Interviewer: What chemical problem does this site pose?

Designer: It mixes two demands. A greasy patch with exposed aromatic rings wants nonpolar cover, while charges of both signs crowd around it, so a side chain that suits one spot can be wrong a few residues away. The target is a GCN5-related N-acetyltransferase from Saprospira, possibly one domain of it. The binder is a minibinder of 88 residues with three helices.

Interviewer: What are the starting sequences, and how far can the outcomes be trusted?

Designer: Every structure and outcome here is a model's computed view of the interface; none is a laboratory measurement.
Target sequence: MSIQIRPGNPQDIPAIHALVRELAIYEQAEAEHTVSIEEMKEHAFGPQAYFSFLVAENEQGQILGMALYFFSYSTWKGPCLYLEDLVVKEDCRRQGIGQLLFDKLLQIAKTKKVGRMSWQVLDWNAPAIAFYKKLGAQLDESWINCQFRKEFIENY
Starting binder: EELSEEEREEEREEYEEFADEVEELRRELRENPNEEIVEELKEVAEEFAELVERIDPEDSDLLWEIAEHIFFKLDVLARLIERFEKKQ

The predicted pose of the binder on its target:
């Protein structure tokens, strides 16, 4: 069984949408997962792309996992890479797919010479924090996330 | 410190037991949301973190095998607990 990590294309959107949908169902958050396949295609491949993604594909063309990321900009560090989601199908685990996706994304970060590669973890998720520390990640607990949600924006 | 193959299998069994316990508590929280279940989940997460801390960073195969449980089960669980706490 060989697994190939490659950039995603428009034909992959239904598969990664399904991966996210499975996660939302598992979390009892189906109603919060409102982005359609058509919207997701536009957001990734339209004239104003918001994100990029990698897929893990087997020899049969099945998508077994994905990593969704985007570039941001730091006025001090230049381009930065943000990892939004890294998902592996539950029945495909223990095949090293997560590592392959993460390593490929880190290679992209290196090639693009980004100033940092970032992601988030909830502060009480101790096992994930321990894991990321073992990978060499530095924790930055200094910043509070501030947001206006959709309803606030719509009524502004 | 490198583990024998038998010791690696024991570590796999231990984290699978933690993952199973996490899944069971997730179902309980889903069926009957309450703070006692959330606190138990956080305690199990801390025990699982101690398991991760014991793994040699150079044993990357085992570390990444365990991480696949972290990426799916614990990230999902963390989001579920966050939503529960937000609704209070």
């Amino acid at each position: 069984m060989s697994i190939q990590i490659r950039p995603g294309n428009p034909q992959d959107i239904p598969a990664i949408h399904a991966l996210v949908r499975e996660l939302a169902i598992y979390e009892q958050a189906e109603a919060e997962h409102t982005v359609s396949i058509e919207e997701m295609k536009e957001h990734a491949f339209g004239p104003q792309a918001y994100f990029s993604f990698l897929v893990a594909e087997n020899e049969q063309g099945q998508i077994l996992g994905m990593a969704l990321y985007f570039f941001s900009y730091s006025t001090w560090k230049g381009p930065c890479l943000y990892l939004e989601d890294l998902v592996v199908k539950e029945d495909c685990r223990r095949q090293g797919i997560g590592q392959l996706l993460f390593d490929k994304l880190l290679q992209i970060a290196k090639t693009k010479k980004v100033g940092r590669m970032s992601w988030q973890v909830l502060d009480w998720n101790a096992p994930a924090i321990a894991f990321y520390k073992k990978l060499g990640a530095q924790l930055d607990e200094s910043w509070i996330n501030c947001q206006f949600r959709k309803e606030f924006i719509e009524n502004y | 410190e490198e583990l024998s193959e038998e010791e690696r299998e024991e570590e796999r069994e231990e984290y699978e037991e933690f993952a199973d316990e996490v899944e069971e508590l997730r179902r309980e929280l889903r069926e009957n949301p309450n703070e006692e279940i959330v606190e138990e989940l956080k305690e199990v997460a801390e025990e699982f973190a101690e398991l991760v801390e014991r793994i040699d960073p150079e044993d990357s195969d085992l570390l990444w095998e365990i991480a696949e449980h972290i990426f799916f089960k614990l990230d999902v669980l963390a989001r579920l607990i966050e939503r529960f706490e937000k609704k209070q």
The nonpolar patch includes the target's Trp124, Pro127, Ala130 and Phe131. Around it sit the target's Glu27, Asp85, Arg93, Arg94, Lys134 and Arg149. Helix 3 of the binder makes most of the contacts.

Interviewer: The first design carries A49G in helix 2 and A78E in helix 3. Assess whether A49G/A78E damages binding to the target.

Designer: It doesn't; binding is predicted to improve, and this design becomes the parent. Ala78 packs on the target's Leu122 and Trp124. Glu78 keeps both, adds Asn125 and hydrogen-bonds to it, perhaps because its longer, polar side chain suits that mixed surface. Gly49 only grazes Ala126 and Pro127, where Ala49 packs. The two mutations aren't separated.

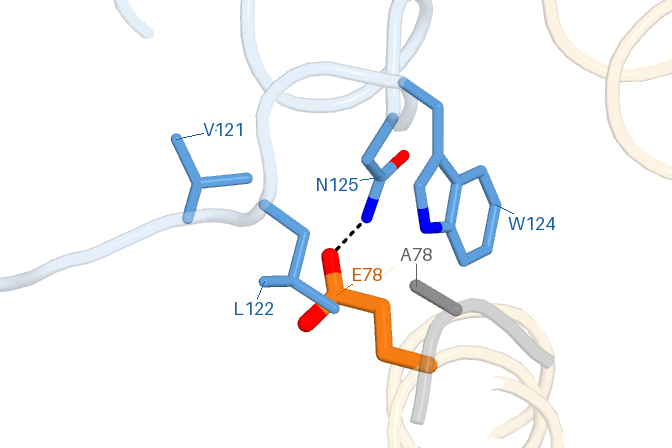
A78E, with the old side chain in gray, the new one in orange and the target's Val121, Leu122, Trp124 and Asn125 in blue. Here and below, any dashes link polar atoms that lie close in one sampled model; only those that persist from model to model count as bonds in the text.

Interviewer: Next come four mutations in helix 3. Does E68D/D75K/V76A/L80M weaken the interaction between the binder and the target?

Designer: No, the interaction is predicted to tighten, and the parent is updated. Asp75 has no steady contact, whereas Lys75 forms a salt bridge with the target's Asp85, a sensible pairing of opposite charges. Met80 packs on the target's Glu27, which Leu80 only grazes. Ala76 keeps Val76's contacts with the target's Tyr26 and Glu27. Asp68 still hydrogen-bonds to the backbone of Arg94 but loses that of Gly96. No single mutation can take the credit.

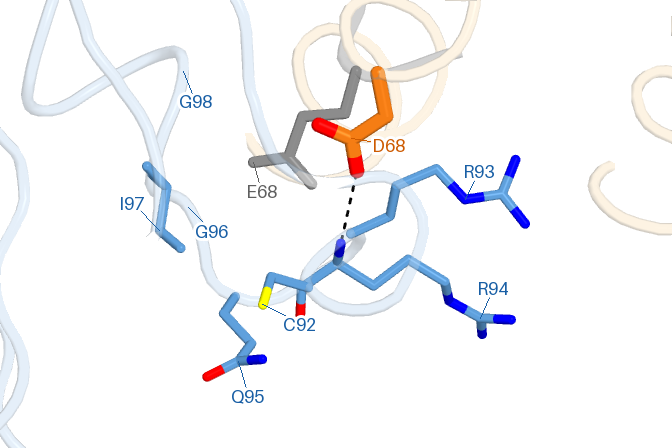
E68D beside the target's Cys92, Arg93, Arg94, Gln95, Gly96, Ile97 and Gly98.

Interviewer: R79I swaps a charged side chain for a nonpolar one in helix 3. How's binding affected by R79I?

Designer: It isn't, really, according to the prediction, so the parent stays. Arg79 forms salt bridges with the target's Glu27 and Asp85. Ile79 gives those up and packs on the target's Leu23 and Glu27. The binder's Arg26 now pairs with Glu27, which may offset part of the lost charge pairing.

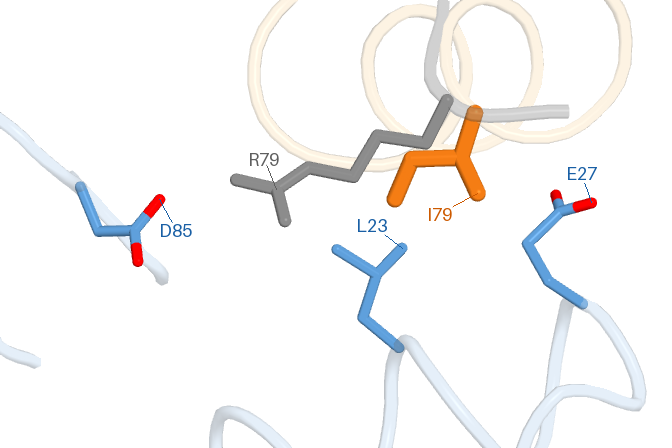
R79I beside the target's Leu23, Glu27 and Asp85.

Interviewer: The next design has I55W in the loop before helix 3, plus L63F and I70Y within that helix. Assess whether I55W/L63F/I70Y damages binding to the target.

Designer: It does; predicted binding suffers badly, and the parent stays. Yet many contacts survive. Residue 55 keeps its backbone hydrogen bond to the target's Lys134, and Phe63 even adds Leu135 to Phe131 and Lys134. Tyr70 holds Phe131 but loses Ala128, and the binder's Arg83 loses its salt bridge with the target's Glu32. These changes don't explain so large a drop; three bulkier side chains may simply fit poorly together.

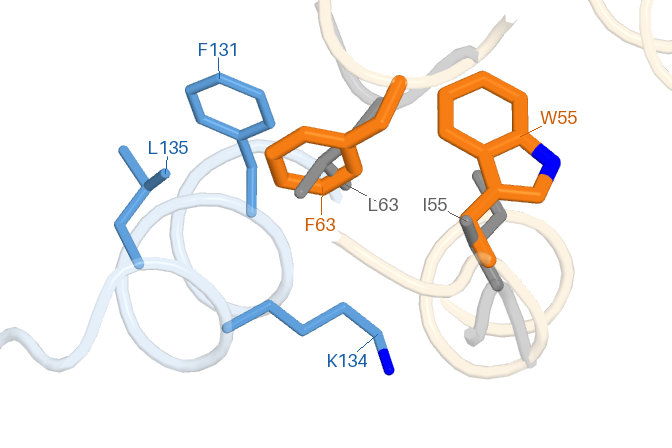
L63F and I55W beside the target's Phe131, Lys134 and Leu135.

Interviewer: L74M is a single mutation in helix 3. Does L74M weaken the interaction between the binder and the target?

Designer: No, the interaction is predicted to tighten, and Met74 joins the parent. Leu74 packs on the target's Pro127; Met74 keeps that and reaches Asn125 too. The longer, still nonpolar side chain probably covers more of the surface.

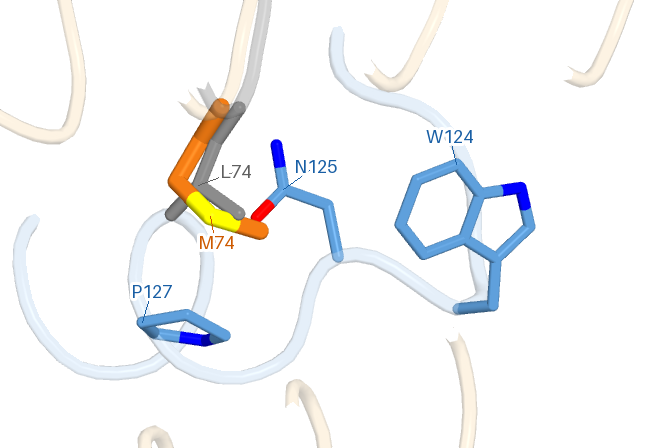
L74M beside the target's Trp124, Asn125 and Pro127.

Interviewer: R30A shortens a side chain in helix 1. How's binding affected by R30A?

Designer: Positively, the model expects, so the parent now has Ala30. Arg30 and Ala30 both pack on the target's Gln28, and the one lost contact is between the binder's Phe72 and the target's Glu22. The contacts don't explain the gain. They do suggest that a long, charged side chain isn't needed here.

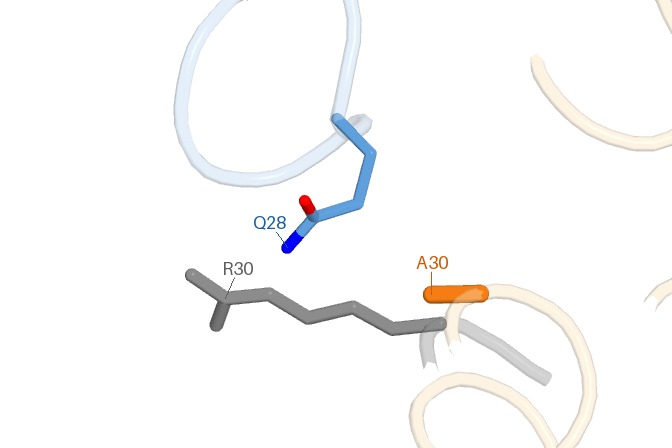
R30A beside the target's Gln28.

Interviewer: K75E reverses a charge in helix 3. Assess whether K75E damages binding to the target.

Designer: It does; binding is predicted to suffer, and the parent keeps Lys75. In the parent, Lys75 sits at the edge of the target's Glu84 and Asp85. Glu75 puts a negative charge close to Asp85, and repulsion between like charges is the likely cost. Extra packing by the binder's Phe71 on Phe131 and Tyr132 doesn't make up for it.

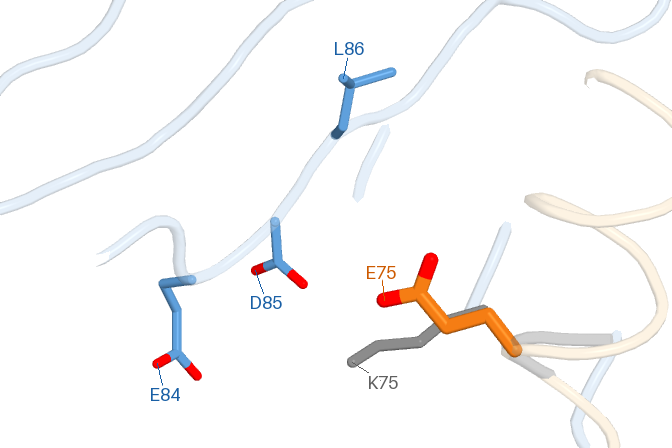
K75E beside the target's Glu84, Asp85 and Leu86.

Interviewer: Now two helix 3 mutations together, F72V and K86E. Does F72V/K86E weaken the interaction between the binder and the target?

Designer: No, the interaction is predicted to tighten, and both mutations carry forward. Phe72 packs on the target's Leu23 and Tyr26; Val72 packs instead on Val87, Val88 and Arg93. At position 86, Lys sits near the target's Arg149, a like charge, while Glu forms a salt bridge with it. Relief of that repulsion may help, but the design doesn't show which mutation matters more.

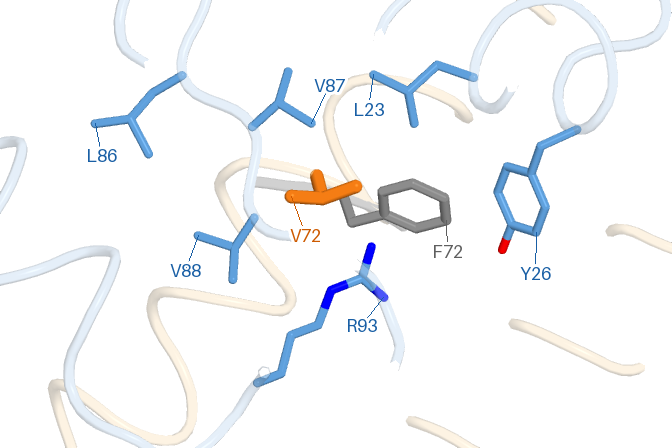
F72V beside the target's Leu23, Tyr26, Leu86, Val87, Val88 and Arg93.

Interviewer: E46K reverses a charge in helix 2. How's binding affected by E46K?

Designer: It isn't, really, by the model's estimate, and the parent stays. Glu46 and Lys46 both merely graze the target's Ala126. With so little contact either way, the charge at this position probably matters little.

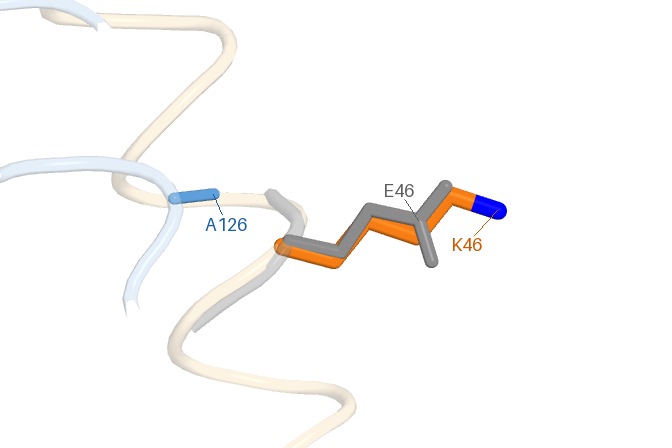
E46K beside the target's Ala126.

Interviewer: The next design pairs F48G in helix 2 with M80L in helix 3. Assess whether F48G/M80L damages binding to the target.

Designer: It does; predicted binding drops sharply, and the parent stays. Phe48 packs on the target's Pro127, which Gly48 hardly meets. Leu80 likewise only grazes Glu27, where Met80 packs. Lost nonpolar surface at position 48 is a plausible cause, though the two mutations aren't tested apart.

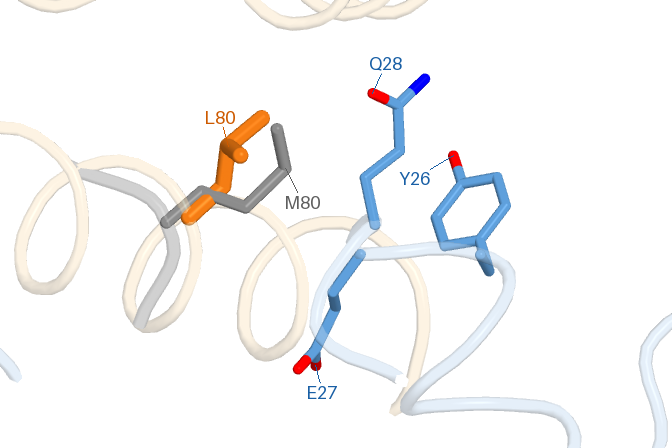
M80L beside the target's Tyr26, Glu27 and Gln28.

Interviewer: R26F is in helix 1 and E53D in helix 2. Does R26F/E53D weaken the interaction between the binder and the target?

Designer: No, the interaction is essentially unaffected in the prediction, and the parent stays. The binder's Arg26 packs on the target's Tyr26 and hydrogen-bonds to it. Phe26 loses those hydrogen bonds but packs on both Tyr26 and Glu27, and contact between aromatic rings may compensate. Asp53 keeps the backbone hydrogen bond to the target's Lys134 that Glu53 makes.

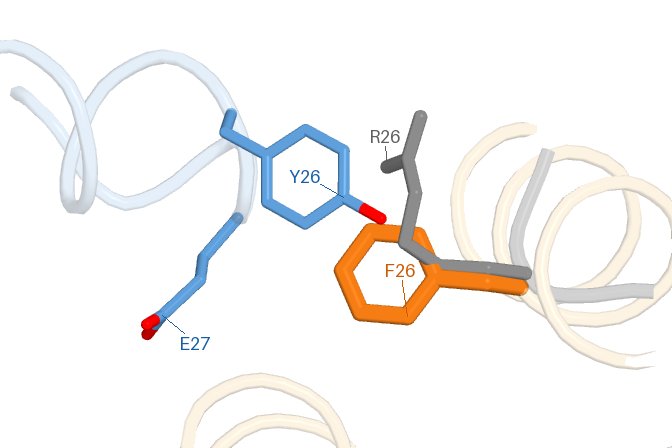
R26F beside the target's Tyr26 and Glu27.

Interviewer: Four helix 3 mutations come next: F71S, E78S, E82V and E86M. How's binding affected by F71S/E78S/E82V/E86M?

Designer: Negatively, and by a large margin in the prediction, so the parent stays. Phe71 packs on the target's Leu86, Gly98, Phe102, Phe131 and Tyr132; Ser71 has no steady contact at all. Ser78 loses Val121 and the hydrogen bond to the backbone of Leu122. Met86 loses the salt bridge with Arg149, while Val82 still packs on Leu122. Small, polar Ser71 probably leaves nonpolar surface uncovered, but its share of the loss isn't isolated.

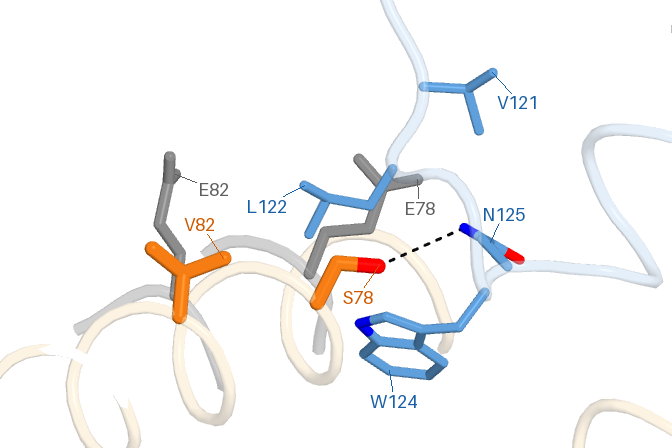
E78S and E82V beside the target's Val121, Leu122, Trp124 and Asn125.

Interviewer: A67E puts a charged side chain in the middle of helix 3. Assess whether A67E damages binding to the target.

Designer: It does; binding is predicted to suffer, and Ala67 stays in the parent. Ala67 packs on the target's Phe131. Glu67 leaves that ring and instead hydrogen-bonds to the backbone of Gly98 and Gln99. Meanwhile the binder's Asp68 loses its hydrogen bond to the backbone of Arg94. The new polar contacts apparently don't repay the lost nonpolar one.

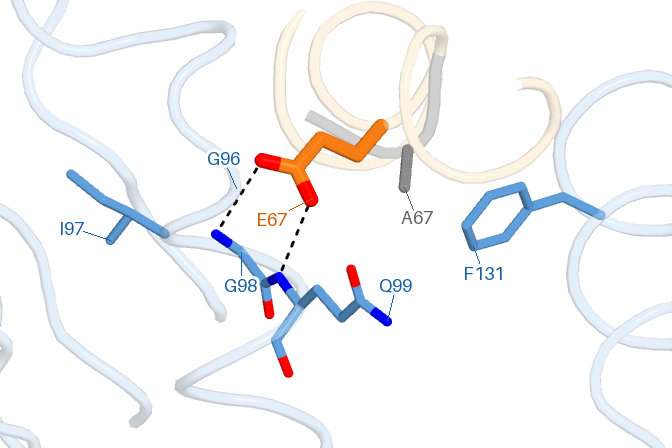
A67E beside the target's Gly96, Ile97, Gly98, Gln99 and Phe131.

Interviewer: G49E and V52T both fall in helix 2. Does G49E/V52T weaken the interaction between the binder and the target?

Designer: Yes, it is predicted to weaken the interaction severely, and the parent stays. The model can't settle on a reliable placement for this binder, so there are no new contacts to read. In the parent, Gly49 skims the target's Ala126, Pro127 and Ala130, while Val52 packs on Pro127, Ala130 and Phe131. Charge and added polarity probably suit that nonpolar surface poorly, though neither mutation is isolated.

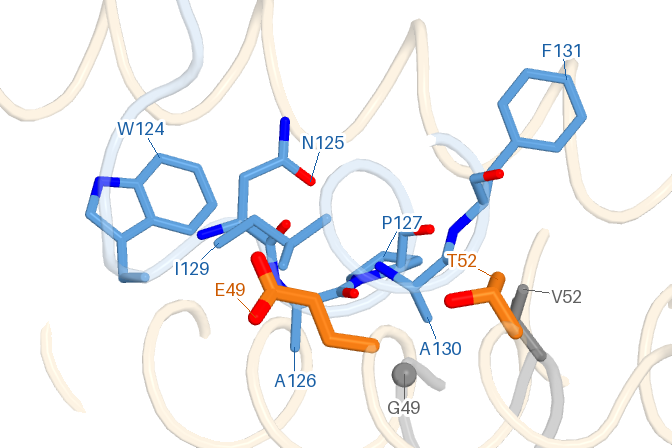
V52T and G49E, laid onto the earlier design's pose, beside the target's Trp124, Asn125, Ala126, Pro127, Ile129, Ala130 and Phe131.

Interviewer: E78D keeps the charge but shortens the side chain. How's binding affected by E78D?

Designer: Negatively, in the model's view, so Glu78 stays in the parent. Asp78 keeps the hydrogen bonds to Asn125 and to the backbone of Leu122, but no longer packs on the target's Val121 and Trp124. The shorter side chain probably covers less surface. Since this mutation is alone, it shows that length counts here as well as charge.

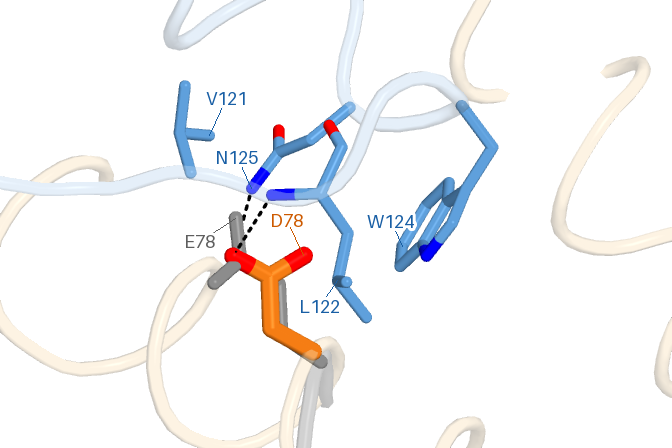
E78D beside the target's Val121, Leu122, Trp124 and Asn125.

Interviewer: K73D and E78T are both in helix 3. Assess whether K73D/E78T damages binding to the target.

Designer: It does; predicted binding falls steeply, and the parent stays. Thr78 still packs on Leu122, Trp124 and Asn125 but loses both of Glu78's hydrogen bonds. Lys73 pairs with the target's Glu90 while sitting near Arg93, a like charge; Asp73 pairs with Arg93 instead. That new salt bridge evidently isn't enough, and the lost hydrogen bonds may weigh more.

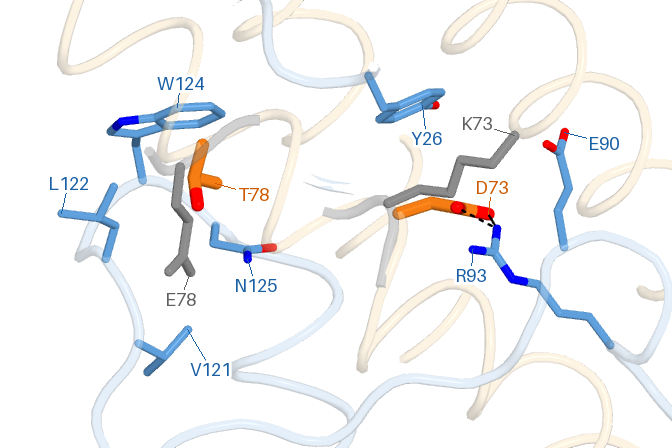
E78T and K73D beside the target's Tyr26, Glu90, Arg93, Val121, Leu122, Trp124 and Asn125.

Interviewer: The next design combines R12L in helix 1, N34S in a loop and K73V in helix 3. Does R12L/N34S/K73V weaken the interaction between the binder and the target?

Designer: No, the interaction is predicted to tighten, and this design becomes the parent. Val73 just grazes the target's Tyr26 and Arg93, giving up the salt bridge with Glu90 but also the like charge near Arg93. Losing that repulsion may help. Leu12 barely meets Arg94, and residue 34 has no steady contact before or after, so the source of the gain stays uncertain.

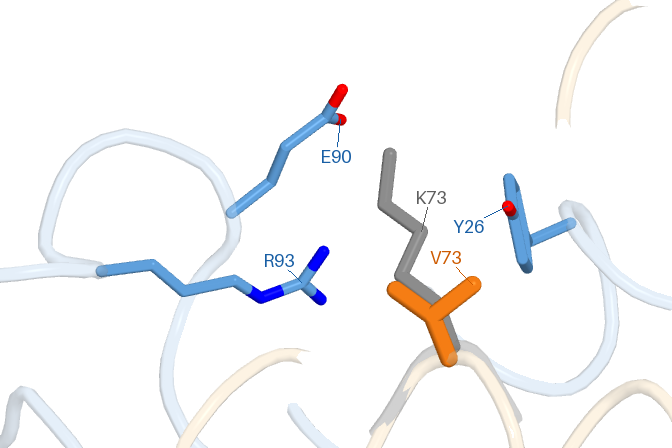
K73V beside the target's Tyr26, Glu90 and Arg93.

Interviewer: E86Q removes a charge near the end of helix 3. How's binding affected by E86Q?

Designer: It isn't, really, as far as the model can tell, and the parent stays. Glu86 forms a salt bridge with the target's Arg149; Gln86 only grazes it. That charge pair therefore seems to add little.

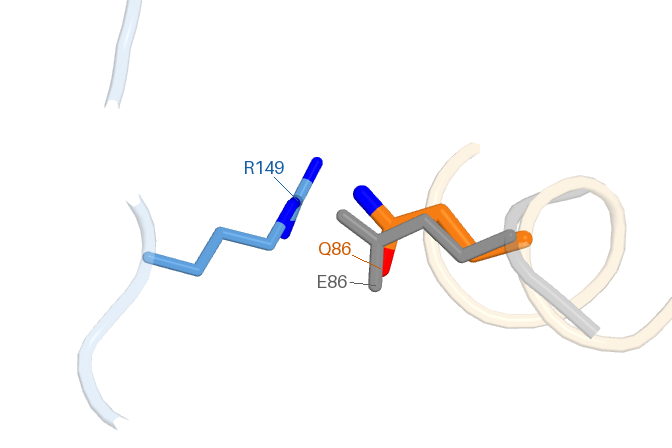
E86Q beside the target's Arg149.

Interviewer: Which design is the overall best?

Designer: The one that brings in R12L/N34S/K73V. It is predicted to be far better than the start, with a confidently modelled interface.
Best binder: EELSEEEREEELEEYEEFADEVEELRRELAENPSEEIVEELKEVAEEFGELVERIDPEDSDLLWEIADHIFVVMKALERMIERFEEKQ

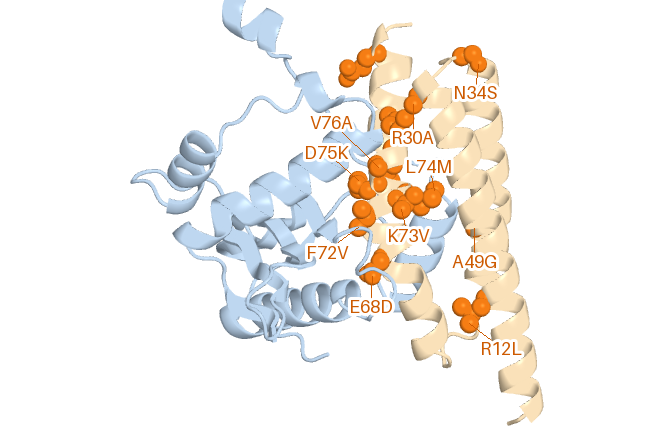
The whole complex, with the target in pale blue, the binder in pale orange and the side chains that differ from the start as orange spheres.

Interviewer: What does this target want from a binder?

Designer: The predictions favor a nonpolar core with polar contacts placed around it. Facing the target's Pro127, Ala130 and Phe131, that means Val52, Ala67 and Phe71, with Phe48 on Pro127 and Met74 reaching from Pro127 to Asn125. Only A67E and L74M are tested alone; the case for Val52, Phe48 and Phe71 rests on combined mutations.

Around the core, position 78 wants a side chain both long and acidic: Glu packs beside Trp124 and hydrogen-bonds to Asn125, and even Asp is predicted to be worse. Position 75, near Asp85, favors Lys over Glu. Asp68 suits the backbone of Arg94 and Gly98, and Val72 suits Val87 and Val88, though both arrive in combinations.

Other positions are forgiving. Arg or Ile at 79, Glu or Lys at 46, and Glu or Gln at 86 come out about equal, and Ala at 30 is favored over Arg. What the predictions advise against is charge facing Phe131, a negative charge beside Asp85, and trading large nonpolar side chains at the core for small ones. A new salt bridge or hydrogen bond isn't a gain in itself; it has to be worth more than the contact it replaces.